# Fitting an antibody to an acidic site on a Bdellovibrio protein

How does an antibody grip a surface where carboxylates sit beside oily side chains? Covering the oily parts is favorable, but an acid stripped of water needs a polar partner in return. That is the problem at this site on an APCDD1 domain-containing protein from Bdellovibrio, where acidic strands and loops accompany a largely hydrophobic helical patch.

Target sequence: MMHLFLLLTQLVWAAPQAALYERPCYMDEGDALTTHLQVSENQWILTHLAYEEDACKQAYLAFEIQYTTATAGTDVDLTVSESSYTPLTEEVAEALNMVKYCDYTDWKRGEKKVVSGYLCDEYKAPNVGDKTYSIFKTEQKDGGELLYIGAASAQGSGKSPSQRHKKYEPLPFFKQ

Starting antibody Fv: VH: QITLKESGPTLVKPTQTLTLTCTVSGFVLKYSSMHWIRQPPGKALEWLGVIYRDGSTYYNAAFMSRLTITKDNSKNQVVLTMNNMDPVDTATYYCARSPFFSPSALYWGQGTLVTVSS VL: DIQMTQSPSSLSASVGDRVTITCKASQDIESYLAWYQQKPGKAPKLLIYDADYQATGVPDRFSGSGYGTDFTFTISSLQPEDIATYFCQQYFSYPPTFGQGTKLEIK

Backbone model:
């Protein structure tokens, strides 16, 4: 059986078009989360939303990373252009102010703050110019499109072109 | 100023139940995960368990049959309860906090020594 | 459980020496590794997180490297105040586990 049709469909999907993808509600160590990926010509915007409850109805915090992207086939080079937090409730804004999160003391509900390269609770937020050498693929399943993005491993940390990611994260994004 | 302080009895008899309280300040406990870890004298650290932001728990299998961790967000307290204490449970007990939105490394309290003997 | 094996178990060095401690994980832990300093009678203090990032206020002479299973902690120029026991810790999977420690002494 020839697989020429599958090869042609893979080539069509190697140049991603503008789209919104979502990992729907999932639990991770006591947090209810959704993750959103907005894809455009040379930019990816990745947003993690954390929720007060396990049905993902009331978000309390957003964490966003913007990337400038360069793609070649299934390869994608991600360069951080910005990282930011947005508190989505007054209670969380107060909690962030109490610990001077990312060295800010004036967090306000609904107000995005850029944190690129700041120490946030002693951990460094993604900084402008940080690079990840990754991979992606799309698959058609059940009448919808799935997007898989690369994951770090011992065989490919993503920190240089020679260390490009070799594995995909198991949870896909669903095209919206 | 973030602080974590462990308090409770320093001497416990074998078979008794240990109750330790971690009192915190300088952060909102509701949005934090809290851990208990112990260190027997001269030995490696042993992780006991975690209570997550939503109040759910995960315990080290070696201790889960006699371990309970609870959290009272309004009192800024996390409580460790450990049943059926034995002299081998003599250790310094620490509470520790995880950073926001991260599965990362821990920030520790001062610890409290608990001696289990007759 | 993921076992963390440190080497060496003890070390004696002179002020100004470069000191290297290694930690080996029994399986791939990616970069989810921390290094702690513990002085006698004190709680562990975080020095390095995510294998190679310095915690706030940690002197530049302390560094870490590694990915996967093999990790290295380095003090570039040993100081008298660096006498302590040093531990690695993985936080890749439950339960988090610790190396047995490396006791560092000054000659």
């Amino acid at each position: 059986m020839m697989h020429l049709f599958l090869l042609l469909t893979q080539l069509v999907w190697a140049a991603p078009q503008a789209a919104l993808y979502e990992r729907p509600c999932y639990m991770d160590e006591g947090d209810a989360l959704t993750t959103h990926l907005q894809v455009s010509e040379n930019q990816w915007i990745l947003t993690h939303l954390a929720y007060e409850e396990d049905a993902c109805k009331q978000a309390y915090l957003a964490f966003e990373i913007q990337y400038t992207t360069a793609t070649a086939g299934t390869d994608v080079d991600l360069t951080v252009s910005e990282s930011s937090y947005t508190p989505l409730t007054e209670e969380v804004a107060e909690a962030l102010n109490m610990v001077k999160y990312c060295d800010y003391t004036d967090w306000k509900r609904g107000e995005k703050k850029v944190v690129s390269g700041y120490l946030c609770d002693e951990y460094k937020a993604p900084n402008v110019g940080d690079k990840t050498y990754s991979i992606f693929k799309t698959e058609q399943k059940d009448g919808g499109e799935l997007l898989y993005i690369g994951a770090a491993s011992a065989q490919g940390s993503g920190k240089s072109p020679s260390q490009r990611h070799k594995k995909y994260e198991p949870l896909p994004f669903f095209k919206q | 100023q973030i602080t974590l302080k462990e308090s409770g009895p320093t001497l416990v008899k074998p078979t008794q139940t240990l109750t330790l309280t971690c009192t915190v300040s300088g952060f909102v406990l509701k949005y934090s995960s809290m851990h208990w870890i112990r260190q027997p004298p001269g030995k490696a650290l042993e992780w006991l368990g975690v209570i997550y932001r939503d109040g759910s728990t995960y315990y080290n299998a070696a201790f889960m049959s006699r371990l309970t961790i609870t959290k009272d967000n309004s009192k800024n307290q996390v409580v460790l309860t450990m049943n059926n204490m034995d002299p081998v449970d003599t250790a310094t007990y620490y509470c520790a906090r995880s950073p926001f939105f991260s599965p990362s490394a821990l920030y520790w309290g001062q610890g409290t020594l608990v001696t289990v003997s007759s | 459980d993921i076992q963390m094996t440190q080497s060496p178990s003890s070390l004696s060095a002179s002020v100004g020496d470069r000191v290297t401690i290694t930690c080996k994980a029994s399986q791939d832990i990616e970069s989810y590794l921390a290094w702690y300093q513990q002085k006698p009678g004190k709680a562990p203090k975080l020095l390095i997180y995510d294998a190679d990032y310095q915690a706030t206020g940690v002197p530049d002479r302390f560094s870490g490297s590694g990915y996967g299973t093999d990790f290295t902690f380095t003090i570039s120029s040993l100081q008298p105040e660096d006498i302590a026991t040093y531990f690695c810790q993985q936080y890749f999977s439950y339960p988090p586990t610790f190396g047995q420690g490396t006791k560092l002494e000054i000659k």

Every structure and outcome here is predicted, not measured. Numbering runs sequentially along each chain, and the baseline is the best design so far.

## Trial 1: light D28E and light T56H

Computed against the starting baseline, light D28E with light T56H is flat for binding. In CDR-L1, D28 hydrogen-bonds to the backbone of target A154, which the longer glutamate only grazes. In CDR-L2, histidine gives up threonine's side-chain hydrogen bond to target E122 but keeps the backbone bond and rests against target L119 and E122. Neither change is kept.

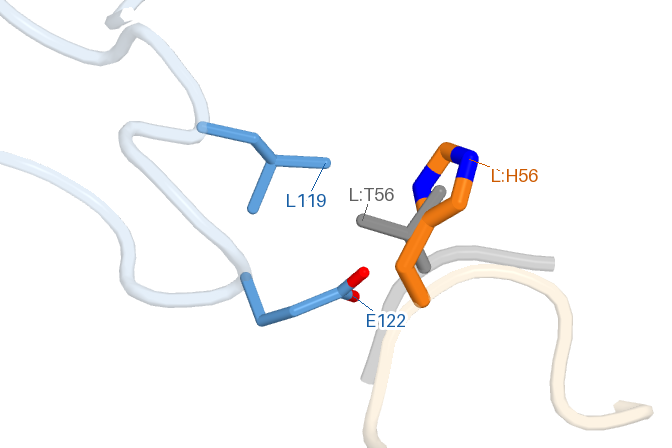
Light T56H beside target L119 and E122, with the old side chain gray, the new one orange and target residues blue. Dashes in these pictures mark polar contacts in a single prediction; the text goes by what most predictions agree on, which may be fewer bonds.

## Trial 2: heavy A105M and light T56H

Heavy A105M with light T56H versus the baseline: a tie in predicted binding. The CDR-H3 alanine brushes target Y123, while methionine finds no lasting partner. The histidine again lies against target L119 and E122, and heavy Y107 gains a hydrogen bond to target D121. The baseline stays.

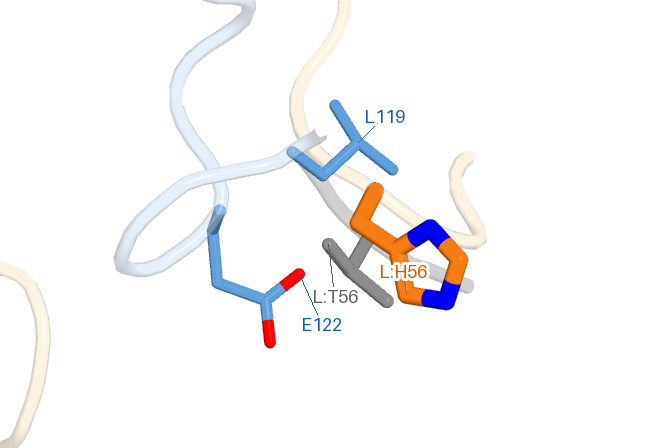
Light T56H with target L119 and E122.

## Trial 3: heavy F100H and heavy S104G

The heavy F100H and S104G changes spare predicted affinity. In CDR-H3, F100 nestles against target L96, V99 and Y101. Histidine loses that packing but keeps a backbone hydrogen bond to target D121 and adds one to Y101. Glycine drops serine's contact with target Y123, which heavy P103 picks up. These trades may cancel, and neither change is kept.

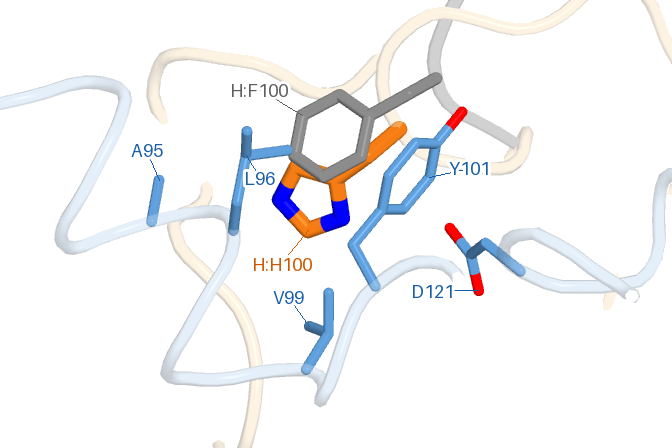
Heavy F100H with target A95, L96, V99, Y101 and D121.

## Trial 4: heavy K30V and heavy S56D

Introduce heavy K30V and S56D and what you get is a large decline in predicted binding. In CDR-H1, K30 forms salt bridges with target E52 and E91, which valine cannot replace. Neighboring heavy Y31 also loses its hydrogen bonds to those acids and its contact with target Y60.

In CDR-H2, S56 only skims target G30, and aspartate makes no stable contact. The lost lysine is the likelier cause, though extra negative charge may also hurt at an acidic site. Both changes are dropped.

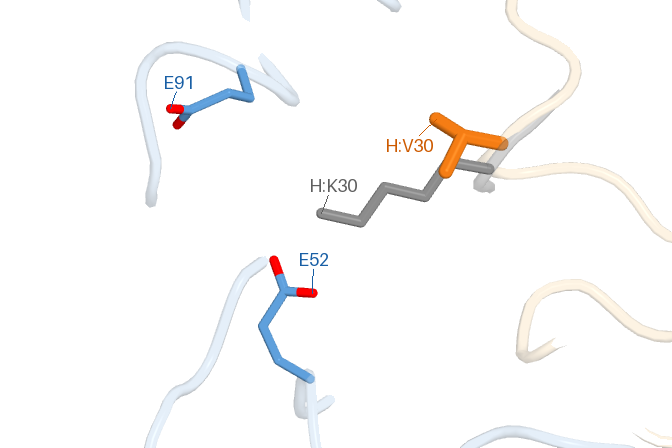
Heavy K30V with target E52 and E91.

## Trial 5: heavy P99I and heavy Y107N

For heavy P99I with Y107N, computed binding is level with the baseline. Isoleucine keeps proline's contact with target D121 but not Y123, and asparagine gives up tyrosine's packing against target E122 and Y123. Heavy L106 now touches target D121. This part of CDR-H3 seems adaptable, but the baseline stands.

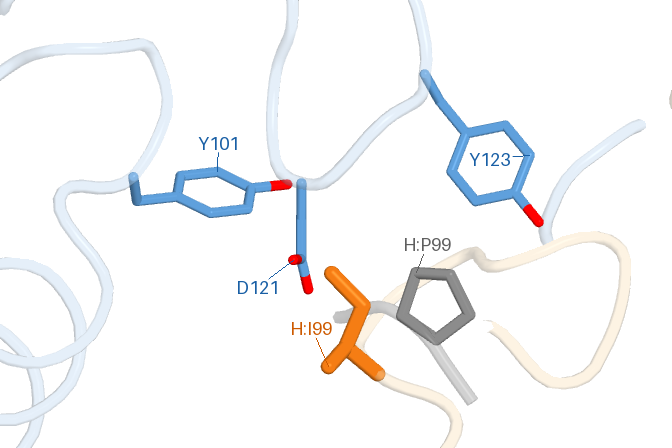
Heavy P99I with target Y101, D121 and Y123.

## Trial 6: heavy D54N and heavy P103R

Heavy D54N with P103R versus the baseline: advantage to the variant in predicted binding. In CDR-H2, asparagine keeps aspartate's contact with target G30 and adds a hydrogen bond to its backbone. In CDR-H3, arginine replaces a proline with no regular partner and forms a salt bridge with target E29.

Removing an acid and adding a base both plausibly suit this surface, though their contributions cannot be separated. Both enter the baseline.

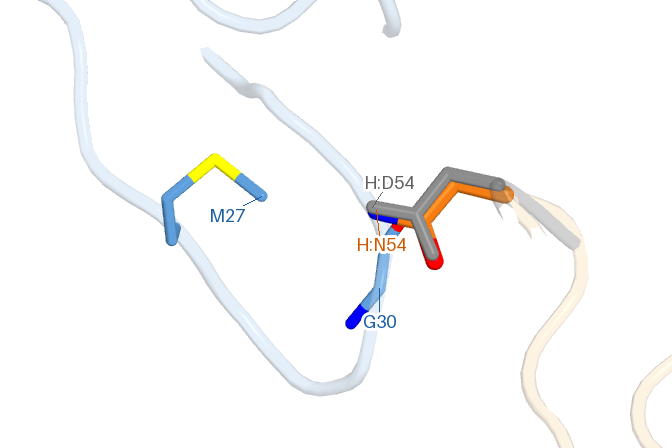
Heavy D54N with target M27 and G30.

## Trial 7: heavy N54S and light Y49L

Heavy N54S and light Y49L together compromise predicted affinity. Serine loses the hydrogen bond to target G30. In the light framework, leucine still leans on target Y123 but lacks the hydroxyl to bond with the backbone of target K124. Either loss could matter, despite new contacts from heavy R53 to target Y51 and Y60. The pair is discarded.

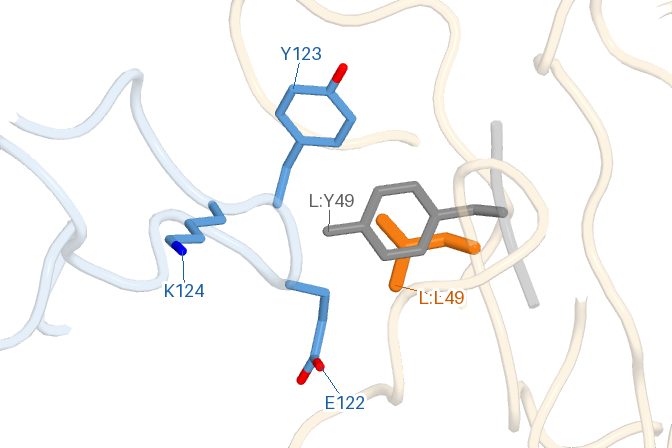
Light Y49L with target E122, Y123 and K124.

## Trial 8: heavy V28A and light E30V

Introduce heavy V28A and light E30V and you get an improvement in predicted binding. In CDR-H1, alanine only grazes target A95 and M98, where valine sat snugly. In CDR-L1, the new valine settles against target A152, which glutamate hardly reached. Packing also appears between heavy F101 and target L96, heavy Y107 and target Y123, and light Y67 and target K159.

Trading an acid for a nonpolar contact may help, as may a subtle resettling of the interface. Neither change is tested alone, and both carry forward.

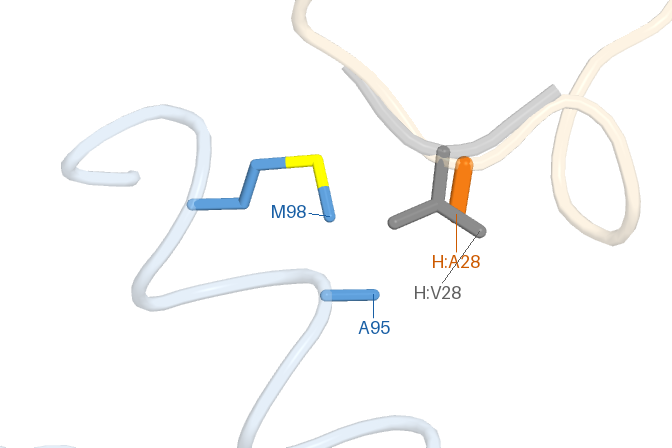
Heavy V28A with target A95 and M98.

## Trial 9: heavy Y31H and heavy R103Y

Computed against the new baseline, heavy Y31H with R103Y is negative for binding. In CDR-H1, Y31 fits against target Y60, E91, V92 and A95 and hydrogen-bonds to E91. The smaller histidine retains only the packing with E91 and A95. Tyrosine at heavy 103 still touches target E29 but cannot form arginine's salt bridge. Both losses may contribute, and the baseline holds.

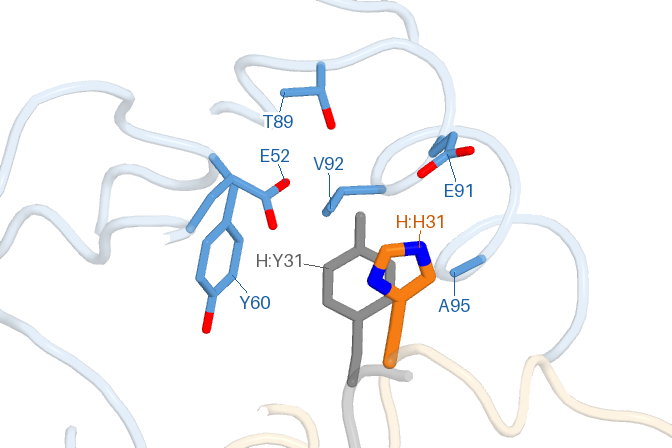
Heavy Y31H with target Y60, E91, V92 and A95.

## Trial 10: heavy Y52W and light Y32D

Heavy Y52W with light Y32D ties the baseline in modelled binding. In CDR-H2, tryptophan covers target E29 and G30 just as tyrosine does, so the larger ring finds no new partner. Light position 32, in CDR-L1, has no persistent target contact in either form. Neither change is adopted.

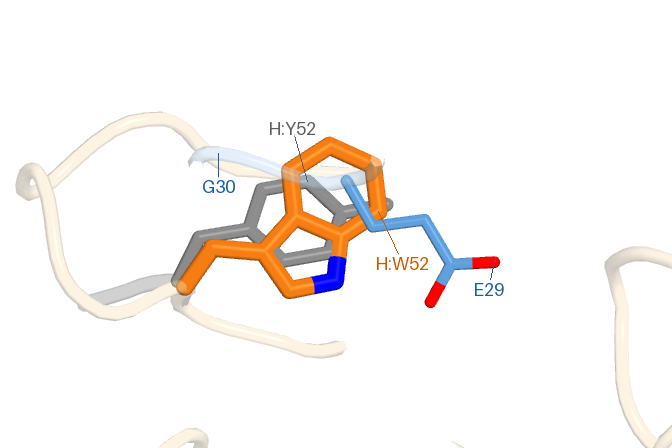
Heavy Y52W with target E29 and G30.

## Trial 11: heavy Y31S and light D28G

The heavy Y31S and light D28G changes severely compromise predicted affinity. Serine forfeits tyrosine's packing and its hydrogen bond to target E91, leaving a faint touch on A95. Glycine releases aspartate's hold on target S153 and A154. Heavy F100 and F101 also lose contact with target V99 and L96, respectively.

Together with trial 9, this suggests that heavy Y31 is an anchor, although neither trial isolates it. Both changes are dropped.

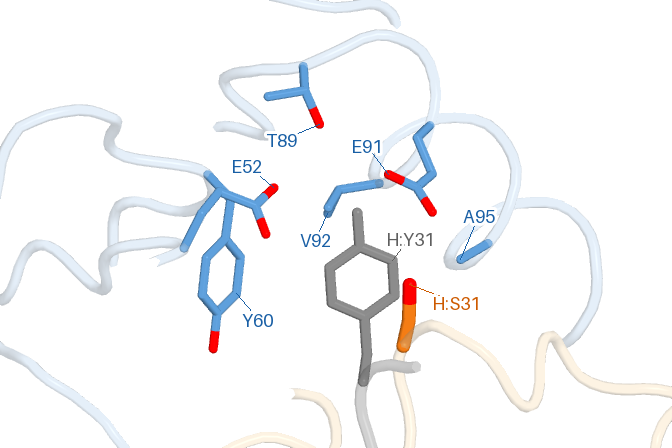
Heavy Y31S with target Y60, E91, V92 and A95.

## Trial 12: heavy N54S and heavy R97N

Introduce heavy N54S and R97N and predicted binding falls steeply. Serine again loses the hydrogen bond to target G30. At the base of CDR-H3, asparagine gives up arginine's salt bridge to target D121, and heavy F100 loses its backbone bond to that same acid. R97 may help seat the loop, though the serine could share the blame. The baseline is unchanged.

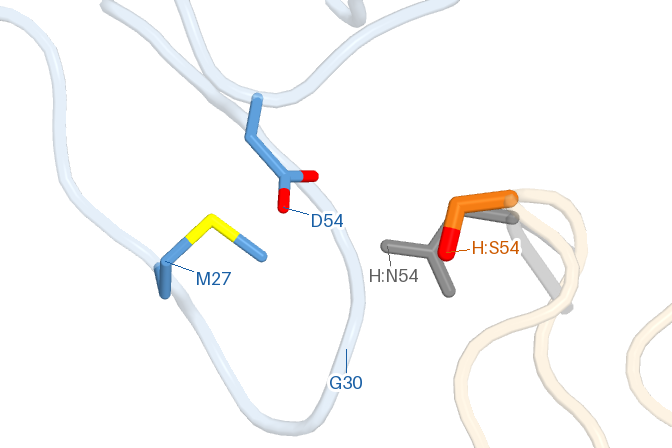
Heavy N54S with target M27, G30 and D54.

## Trial 13: heavy N54F and heavy F100Y

The computed outcome for heavy N54F with F100Y is flat for binding. Phenylalanine at heavy 54 trades the bond to target G30 for packing against target E52 and Y60, perhaps a compensation that serine cannot offer. Tyrosine at heavy 100 stays against target V99 and Y101 and adds a hydrogen bond to the backbone of A95. Meanwhile, heavy Y31 loses its bond to target E91. Neither change is kept.

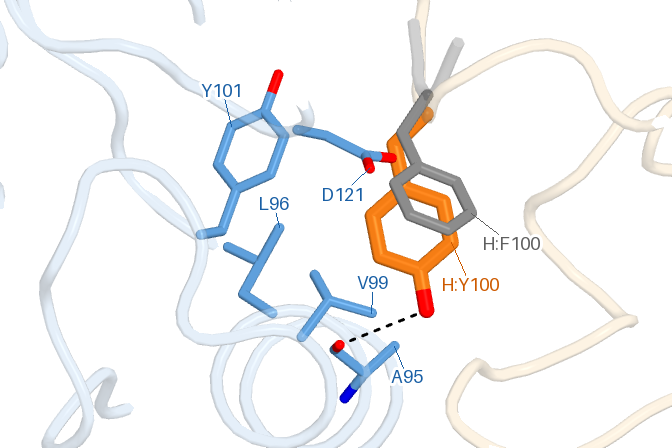
Heavy F100Y with target A95, L96, V99, Y101 and D121.

## Trial 14: heavy Y52W and heavy F101G

Heavy Y52W with F101G versus the baseline: a tie in predicted binding. Tryptophan again preserves the contacts with target E29 and G30. Glycine removes a CDR-H3 ring that lies against target L61, L96 and Y101, and the contacts do not explain why that loss is tolerated. The baseline stays.

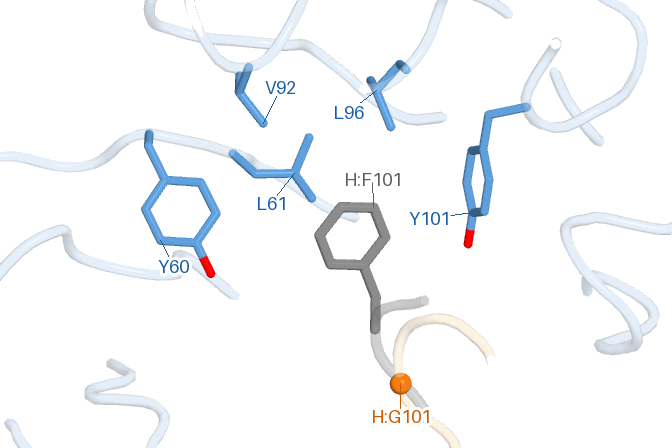
Heavy F101G with target Y60, L61, V92, L96 and Y101.

## The resulting design

The best design comes from trial 8 and carries heavy V28A, D54N and P103R plus light E30V. Its predicted binding is far better than that of the starting antibody, and its interface is modelled with confidence.

Final sequence: VH: QITLKESGPTLVKPTQTLTLTCTVSGFALKYSSMHWIRQPPGKALEWLGVIYRNGSTYYNAAFMSRLTITKDNSKNQVVLTMNNMDPVDTATYYCARSPFFSRSALYWGQGTLVTVSS VL: DIQMTQSPSSLSASVGDRVTITCKASQDIVSYLAWYQQKPGKAPKLLIYDADYQATGVPDRFSGSGYGTDFTFTISSLQPEDIATYFCQQYFSYPPTFGQGTKLEIK

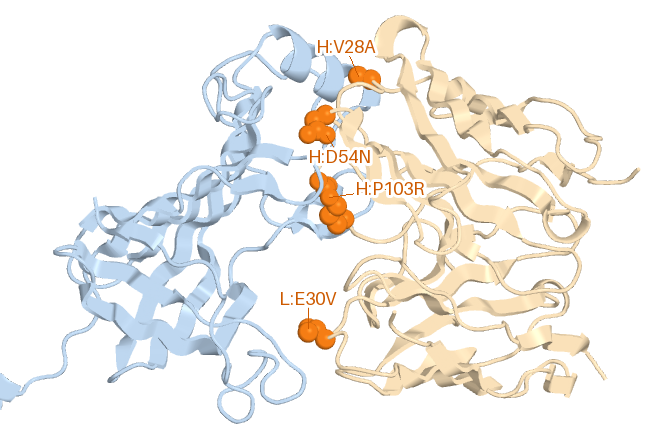
The final complex, with the target pale blue, the antibody pale orange and side chains that differ from the start as orange spheres.

## What this target wants

The predictions favor positive side chains facing the target's acids: heavy K30 at E52 and E91, heavy R97 at D121, and heavy R103 at E29. They also favor tyrosine at heavy 31, against the target helix, and possibly at light 49, within reach of the target backbone. Both predicted gains include replacing an acid, with asparagine at heavy 54 or valine at light 30, the latter alongside a small alanine at heavy 28.

There appears to be latitude among aromatic rings at heavy 52 and 100, and even heavy F101 can be dispensable. Avoid removing the salt bridges or shrinking heavy Y31, and be wary of serine at heavy 54. Because the changes come in pairs, each single-position preference remains an inference from the predictions.